The site on PTS sugar transporter subunit IIA, from Bacillales, poses a problem of mixed chemistry. A helix presents arginines beside leucine and methionine, with an aromatic loop residue on one flank and aspartates on the other. An antibody must cover the nonpolar surface while compensating the charged groups that it screens from water.

Target sequence: MEISEEHIFLNIYVINKKDALKKIAEFAETAGVVTSKKAYYKGLLQREKEVTTGFGNGFSIPHAKLKEVVKPAIFIVKFTNGIDWKALDRQQVNVAIALAIPERDAEVEHLKLLSQISRRLMHDDFCDQLMRSTTKQEIIDLFKTV

Starting antibody Fv: VH: EVQLVQSGAEVKKPGASVKVSCKASGYNASRGIIYWVRQAPGQGLEWIGEIFTFFGLTNFNEKFKSRATLTVDTSTSTAYLELSSLRSEDTAVYYCARDLSHDYWGQGTLVTVSS VL: DIQMTQSPSSLSASVGDRVTITCKASQNIHSFLAWFQQKPGKAPKGLIRSATTLESGVPSRFSGSGSGTDFTLTISSLQPEDFATYYCQQDYGNSITFGQGTKVEIK

Computed backbone of the complex, before any changes:
Amino acid sequence: MEISEEHIFLNIYVINKKDALKKIAEFAETAGVVTSKKAYYKGLLQREKEVTTGFGNGFSIPHAKLKEVVKPAIFIVKFTNGIDWKALDRQQVNVAIALAIPERDAEVEHLKLLSQISRRLMHDDFCDQLMRSTTKQEIIDLFKTV
Amino acid sequence: EVQLVQSGAEVKKPGASVKVSCKASGYNASRGIIYWVRQAPGQGLEWIGEIFTFFGLTNFNEKFKSRATLTVDTSTSTAYLELSSLRSEDTAVYYCARDLSHDYWGQGTLVTVSS
Amino acid sequence: DIQMTQSPSSLSASVGDRVTITCKASQNIHSFLAWFQQKPGKAPKGLIRSATTLESGVPSRFSGSGSGTDFTLTISSLQPEDFATYYCQQDYGNSITFGQGTKVEIK
């Protein structure tokens, strides 16, 4: 899987989960992935209300499917501090792997992306490498194995 | 300590359905991934699919996609595999496994499909 | 699908022998490979994950090596309880696939 430098954000400070989702939506609009950051943010929030996207081991996978997504994309956001995401393992989140999924192709592409990322997050070496990464190039290289 | 206990052996006719249960103890089934794998007599292992209970997602071997359903009941920590339109080549031992460590497999459930 | 080919299909060895089993992937799977042991009438048991990492409670005589397409499981000093069939498994591709198995018989 190839991931662009424009989709990788390091050393991001946020106050809480909602602030993190708001920044993710801003990043997605700036990258041209969504036509409306407001719509994407609302989609992310709605998904969080159903069940937390705090995956565990310091990761969250916030995601939303909506028509305002013009192409599927993954955003990697590394926070300066742990964020309370109400994760099922009760650990704070240090890295968000955010997904933007177009509505028309969402069922197949959304499931494949989320499934692949979820499976990789079960591998300790992948998780450790992502947590330890300090440059965008390290993350780009890591995601070539996804 | 994690244990996966599966339902008992089943004998089915071609065209029927079977539902195999996999109860987890010492582990919250709403977390992680449950694999389903089968082994026909004298044969190797074949992956059927997986359920990512955290997101309610499933991923299937294309061979089974139209006939298999994976679910989890979080209140009982029980995962289920349902396989429909059974044929004789579906005769196998069916296993569930927890993917987090691959150390935890159910004891297996023999499903025999015969006329 | 990614094909996993094991060699040999079977072998016989004595207690104390060093045993080596190989697994070849039909394409690059990086380190997304696991090894399993299965004794007759029993469920498989995980030995190695991520090509080289020992699962909890697995004796240190077991080791895994390799990356890319060529992988090896080694038993440094074979014990009587190691009589089993061994499988490799990849989870890099969309579908998970297993090797055909290697039966280890102890004399």

Residues are numbered sequentially along each chain, not by an antibody scheme. All structures and effects on binding are computed, not measured. Each design mutates the baseline, the best sequence up to that point.

## Design 1: heavy-chain I33F + F54Y

Heavy-chain I33 rests on target R119 and M122, while heavy-chain F54 covers target T52 through F55 and L88. With I33F + F54Y, the antibody is predicted to bind more tightly, and both mutations enter the baseline. The new F33 keeps only target M122 and Y54 only L88, but heavy-chain R31 gains M122, and heavy-chain E50 and L57 reach target S115. A better fit along the helix may be responsible, though neither mutation is tested alone.

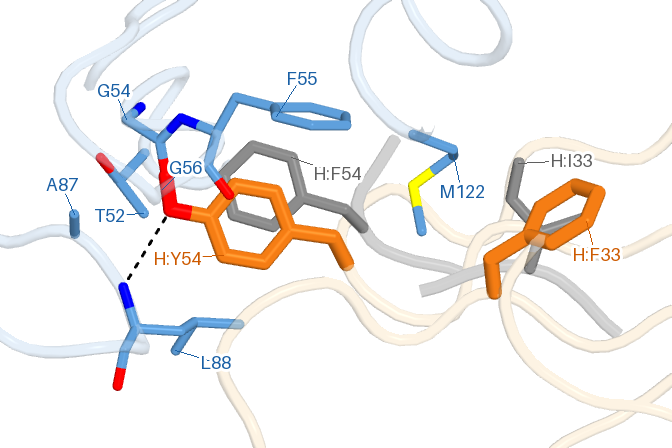
Heavy-chain I33F + F54Y near target F55, L88 and M122, with old side chains gray, new ones orange and target residues blue. Dashes in these pictures mark polar contacts in a single prediction; the description keeps to bonds found in a majority of the models.

## Design 2: heavy-chain D99Y + light-chain F32S

Heavy-chain D99 only grazes target M122, whereas light-chain F32 lies against target R120, H123 and V146. The double mutant is predicted to bind more weakly. The tyrosine meets M122 and H123, but the serine scarcely reaches the target, so losing the light-chain ring may outweigh the added packing.

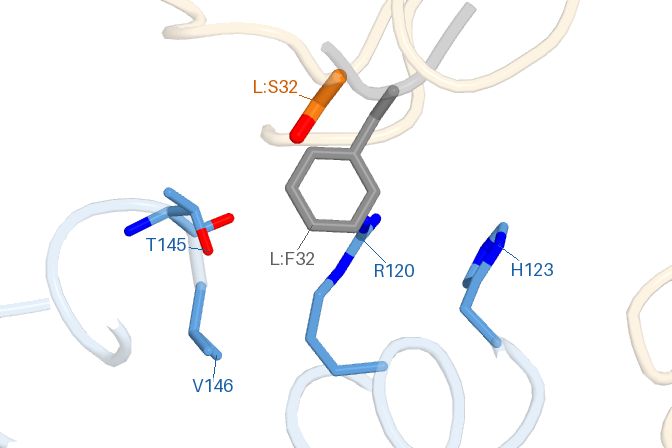
Light-chain F32S beside target R120, H123, T145 and V146.

## Design 3: heavy-chain L100G

Heavy-chain L100 nestles against target R119, M122 and H123. With glycine here, the antibody is predicted to bind much more weakly. Only a glancing contact with M122 remains, and heavy-chain S101 loses its hydrogen bond to the M122 backbone. Leucine probably both fills space and steadies the loop.

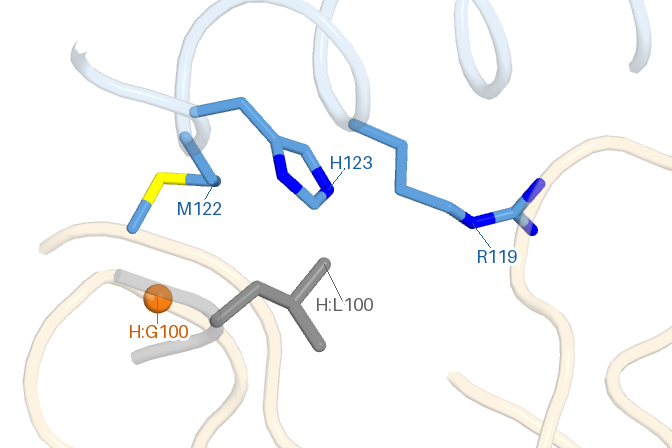
Heavy-chain L100G with target R119, M122 and H123.

## Design 4: light-chain F32V + S50W

Light-chain F32 covers target R120, H123 and V146, and light-chain S50 hydrogen-bonds to target D125. Replacing both gives a design predicted to bind much more weakly. Valine contacts only target T145, while tryptophan spreads over target R120, D125, F126 and T145 without the hydrogen bond. Bulk nearby apparently cannot replace the original ring and polar contact.

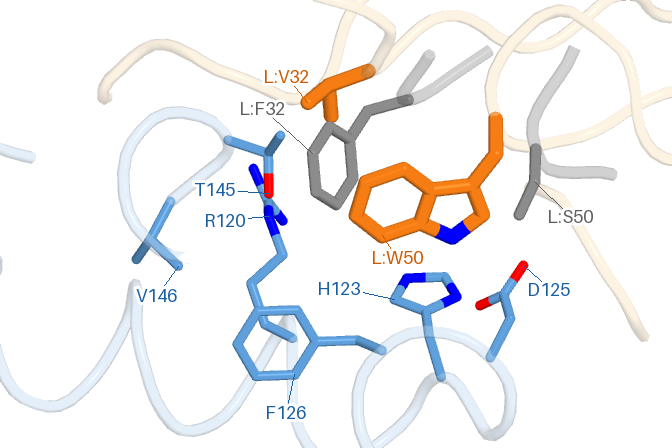
Light-chain F32V + S50W among target R120, H123, D125, F126 and T145.

## Design 5: light-chain D91Y

Light-chain D91 lies against target R119, bonds to it through the backbone, and also hydrogen-bonds to target H123. The tyrosine variant is predicted to bind far more weakly. Its backbone bond moves to target R120, and its ring merely leans on H123, suggesting that a short polar side chain suits this network better.

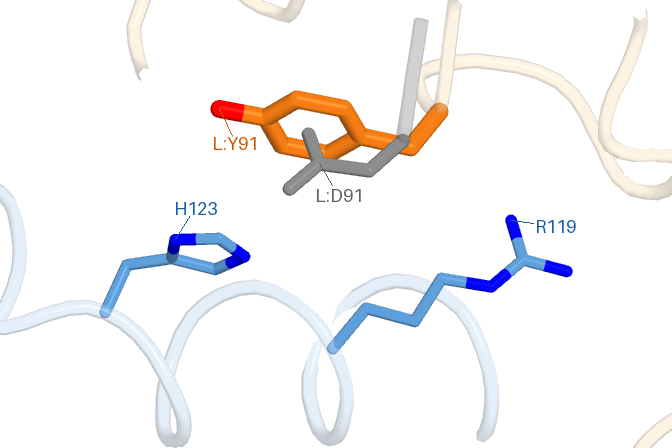
Light-chain D91Y next to target R119 and H123.

## Design 6: light-chain H30N

Light-chain H30 sits on target T145, near the target's C terminus. H30N is predicted to bind more weakly. Asparagine hardly reaches T145, and light-chain F32 and Y92 both lose target V146. The histidine ring may help seat this edge of the interface.

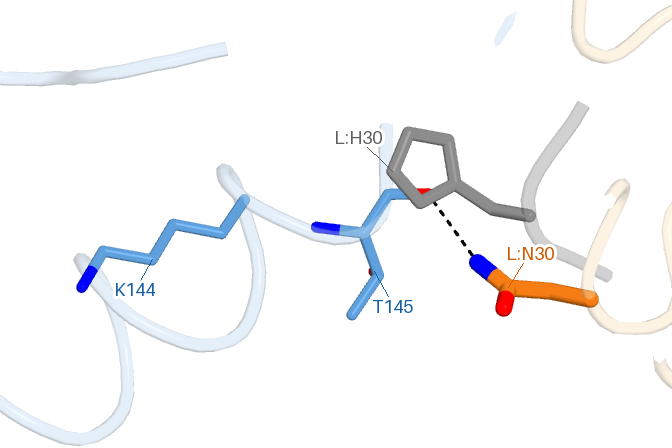
Light-chain H30N alongside target K144 and T145.

## Design 7: heavy-chain R31S + light-chain Y92W

Heavy-chain R31 contacts target M122 and forms a salt bridge with target D124. Light-chain Y92 touches target R120 and V146, with a backbone hydrogen bond to R120. Mutated at both positions, the antibody is predicted to bind much more weakly. Tryptophan retains R120 and bonds to the backbone of target T145, but serine gives up the salt bridge and most of its packing. That loss may dominate, even though light-chain R49 now pairs with D124.

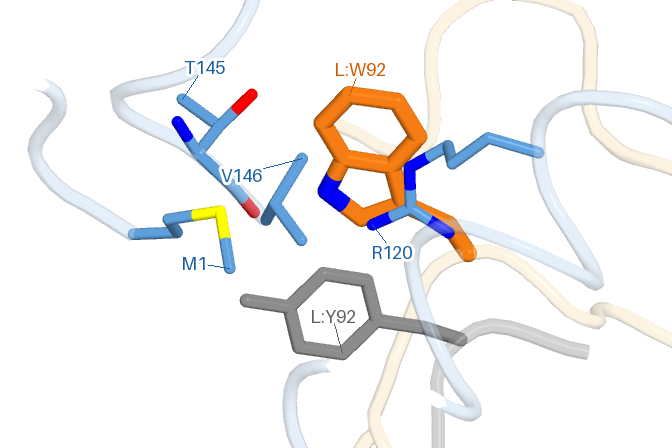
Light-chain Y92W near target R120, T145 and V146.

## Design 8: heavy-chain Y54S

Heavy-chain Y54, introduced in design 1, rests only on target L88. The serine variant is predicted to bind more tightly and becomes the baseline. Serine touches target F55 and hydrogen-bonds to its backbone, and heavy-chain F52 now reaches the same residue. A small hydroxyl side chain probably permits a closer approach, offsetting the lost bond between heavy-chain E50 and target S115.

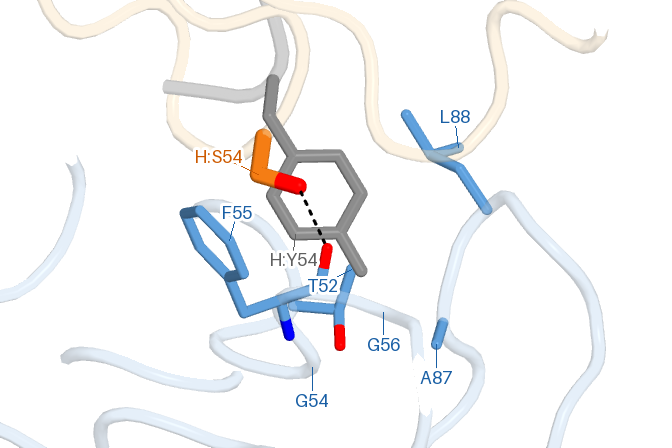
Heavy-chain Y54S beside target T52, G54, F55 and L88.

## Design 9: heavy-chain R31F + L100Y

In the new baseline, heavy-chain R31 touches target F55 and M122 and pairs with D124, while heavy-chain L100 meets target R119, M122 and H123. The doubly aromatic design is predicted to bind much more weakly. Phenylalanine contacts target D89 instead, tyrosine keeps only M122, and heavy-chain S54 loses target F55. The rings seem to shift the antibody away from its earlier fit.

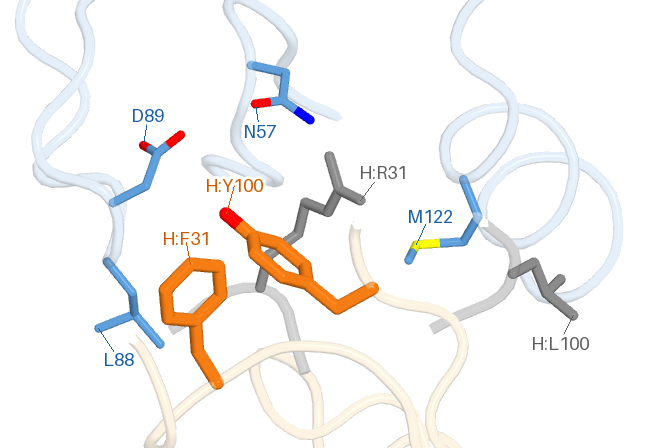
Heavy-chain R31F + L100Y near target N57, L88, D89 and M122, with the old binder laid onto the new pose.

## Design 10: heavy-chain F55M + L100G

Heavy-chain F55 lies among target T52, T53, F55, I61 and L114, and heavy-chain L100 covers target R119, M122 and H123. This combination is predicted to bind more weakly. Methionine retains only I61, and glycine just brushes M122, so lost packing is the likely cause. The contacts do not explain why the penalty is milder than for L100G alone on the earlier baseline.

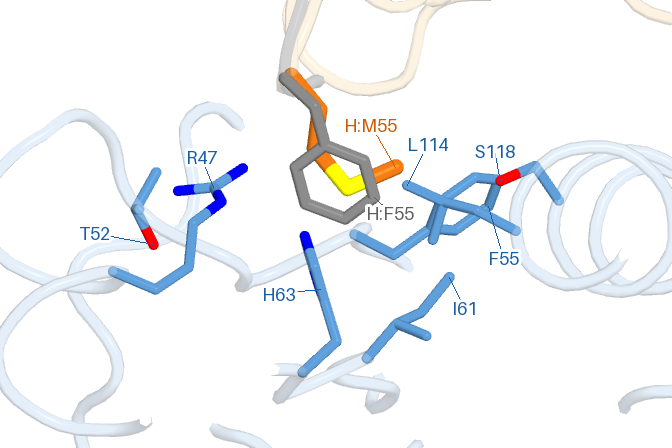
Heavy-chain F55M among target T52, F55, I61 and L114.

## Design 11: heavy-chain R31M + S101H

Heavy-chain R31 spans target F55, M122 and D124, while heavy-chain S101 hydrogen-bonds to the backbone of M122 and D124. With R31M + S101H, the Fv is predicted to bind far more weakly. Methionine moves to target D89, and histidine only skims M122 and D124. Removing both polar attachments to this segment plausibly accounts for the decline.

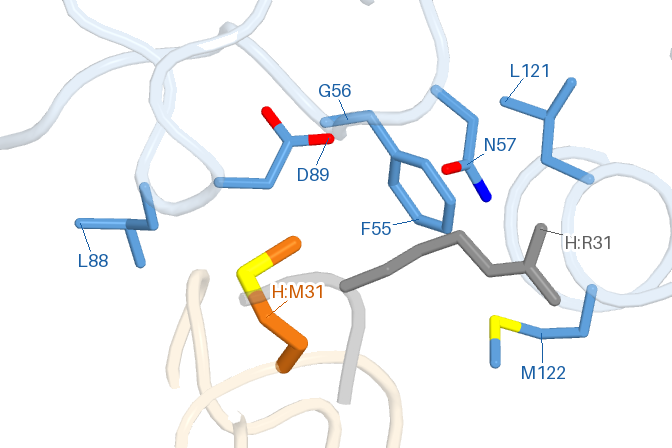
Heavy-chain R31M with target F55, D89 and M122.

## Design 12: heavy-chain R31N + L57F

Heavy-chain L57 contacts target L114 and S115, and heavy-chain R31 engages target F55, M122 and D124. Their joint replacement is predicted to bind more weakly. Phenylalanine adds target L111, but asparagine keeps only a faint contact with target F55. The extra nonpolar contact probably cannot repay the loss of arginine's reach and charge.

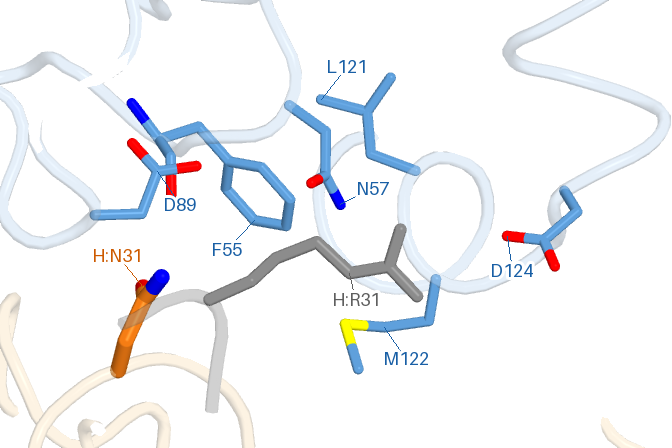
Heavy-chain R31N near target F55, M122 and D124.

## Design 13: light-chain D91Y

This mutation recurs on the baseline carrying heavy-chain S54, where light-chain D91 still bonds to target R119 and H123. Again the variant is predicted to bind much more weakly. Tyrosine touches H123 but makes neither bond, and heavy-chain R31 loses target M122 and D124. The agreement across two baselines supports a role for aspartate's polar contacts.

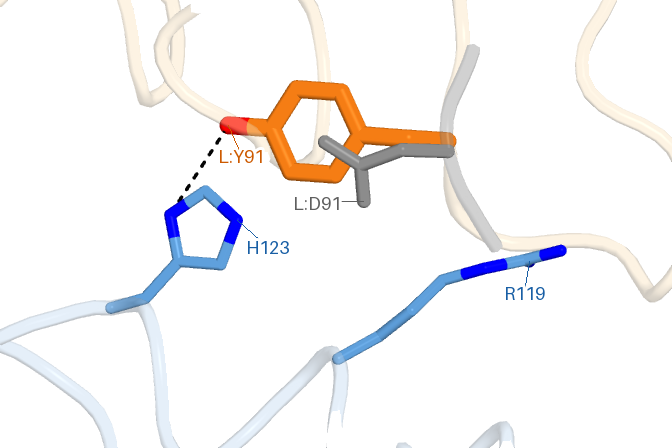
Light-chain D91Y with target R119 and H123.

## Design 14: heavy-chain E50Q + L100F

Heavy-chain E50 forms a salt bridge with target R119, which heavy-chain L100 contacts along with M122 and H123. The resulting antibody is predicted to bind more weakly. Glutamine hydrogen-bonds to target S115 and R119 but offers no countercharge, and phenylalanine keeps only R119. Either the neutralization or the altered shape could be responsible.

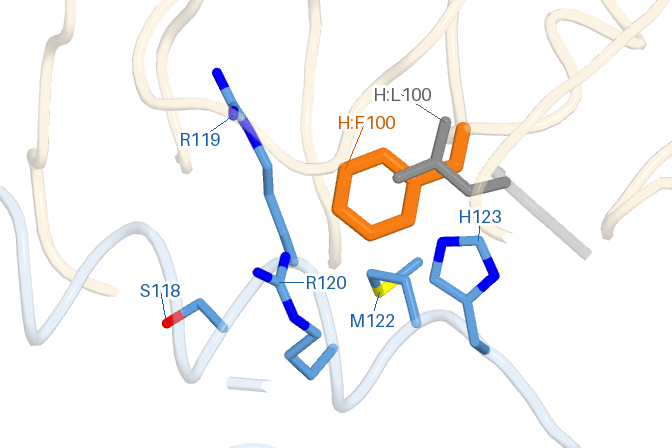
Heavy-chain L100F beside target R119, M122 and H123.

## Design 15: heavy-chain F52L + light-chain N94V

Heavy-chain F52 bridges target F55, S118, R119 and M122, and light-chain N94 makes a backbone hydrogen bond to R119. Changing both yields a design predicted to bind more weakly. Valine preserves that bond and adds target K112, whereas leucine holds only target F55. Lost aromatic packing on the helix is thus the likelier cause.

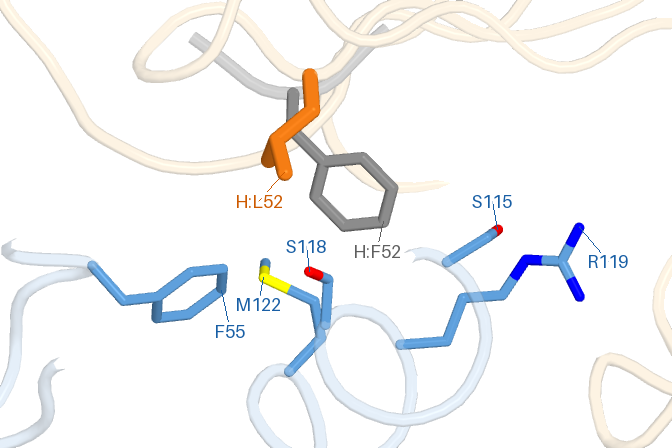
Heavy-chain F52L among target F55, S118, R119 and M122.

## What the predictions favor

Design 8 is the best overall. It differs from the start by heavy-chain I33F + F54S and is predicted to bind much more tightly than the starting antibody.

Final sequence: VH: EVQLVQSGAEVKKPGASVKVSCKASGYNASRGFIYWVRQAPGQGLEWIGEIFTSFGLTNFNEKFKSRATLTVDTSTSTAYLELSSLRSEDTAVYYCARDLSHDYWGQGTLVTVSS VL: DIQMTQSPSSLSASVGDRVTITCKASQNIHSFLAWFQQKPGKAPKGLIRSATTLESGVPSRFSGSGSGTDFTLTISSLQPEDFATYYCQQDYGNSITFGQGTKVEIK

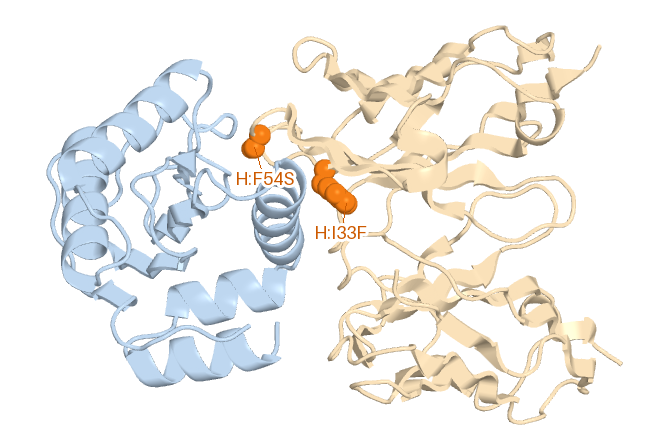
The final complex, with the target pale blue, the binder pale orange and side chains that differ from the start as orange spheres.

The modelled interface centers on target R119, M122 and H123. Around R119, the predictions favor an acidic heavy-chain E50 and backbone hydrogen bonds from light-chain D91, G93 and N94, with the short aspartate also bonding to H123. Aromatic heavy-chain F33 and F52 and aliphatic L100 supply the surrounding packing.

On the flanks, they favor a long, positive heavy-chain R31 for target D124, and small hydroxyl side chains at heavy-chain 54 and 101 for the target backbone. Rings suit heavy-chain 55, against target I61 and L114, and light-chain 30 and 32, near the target's C terminus. Several of these preferences rest on paired mutations and remain tentative.

The predictions disfavor shrinking well-packed side chains, removing the heavy-chain salt bridges, and placing bulky rings at light-chain 91 or, less certainly, heavy-chain 100.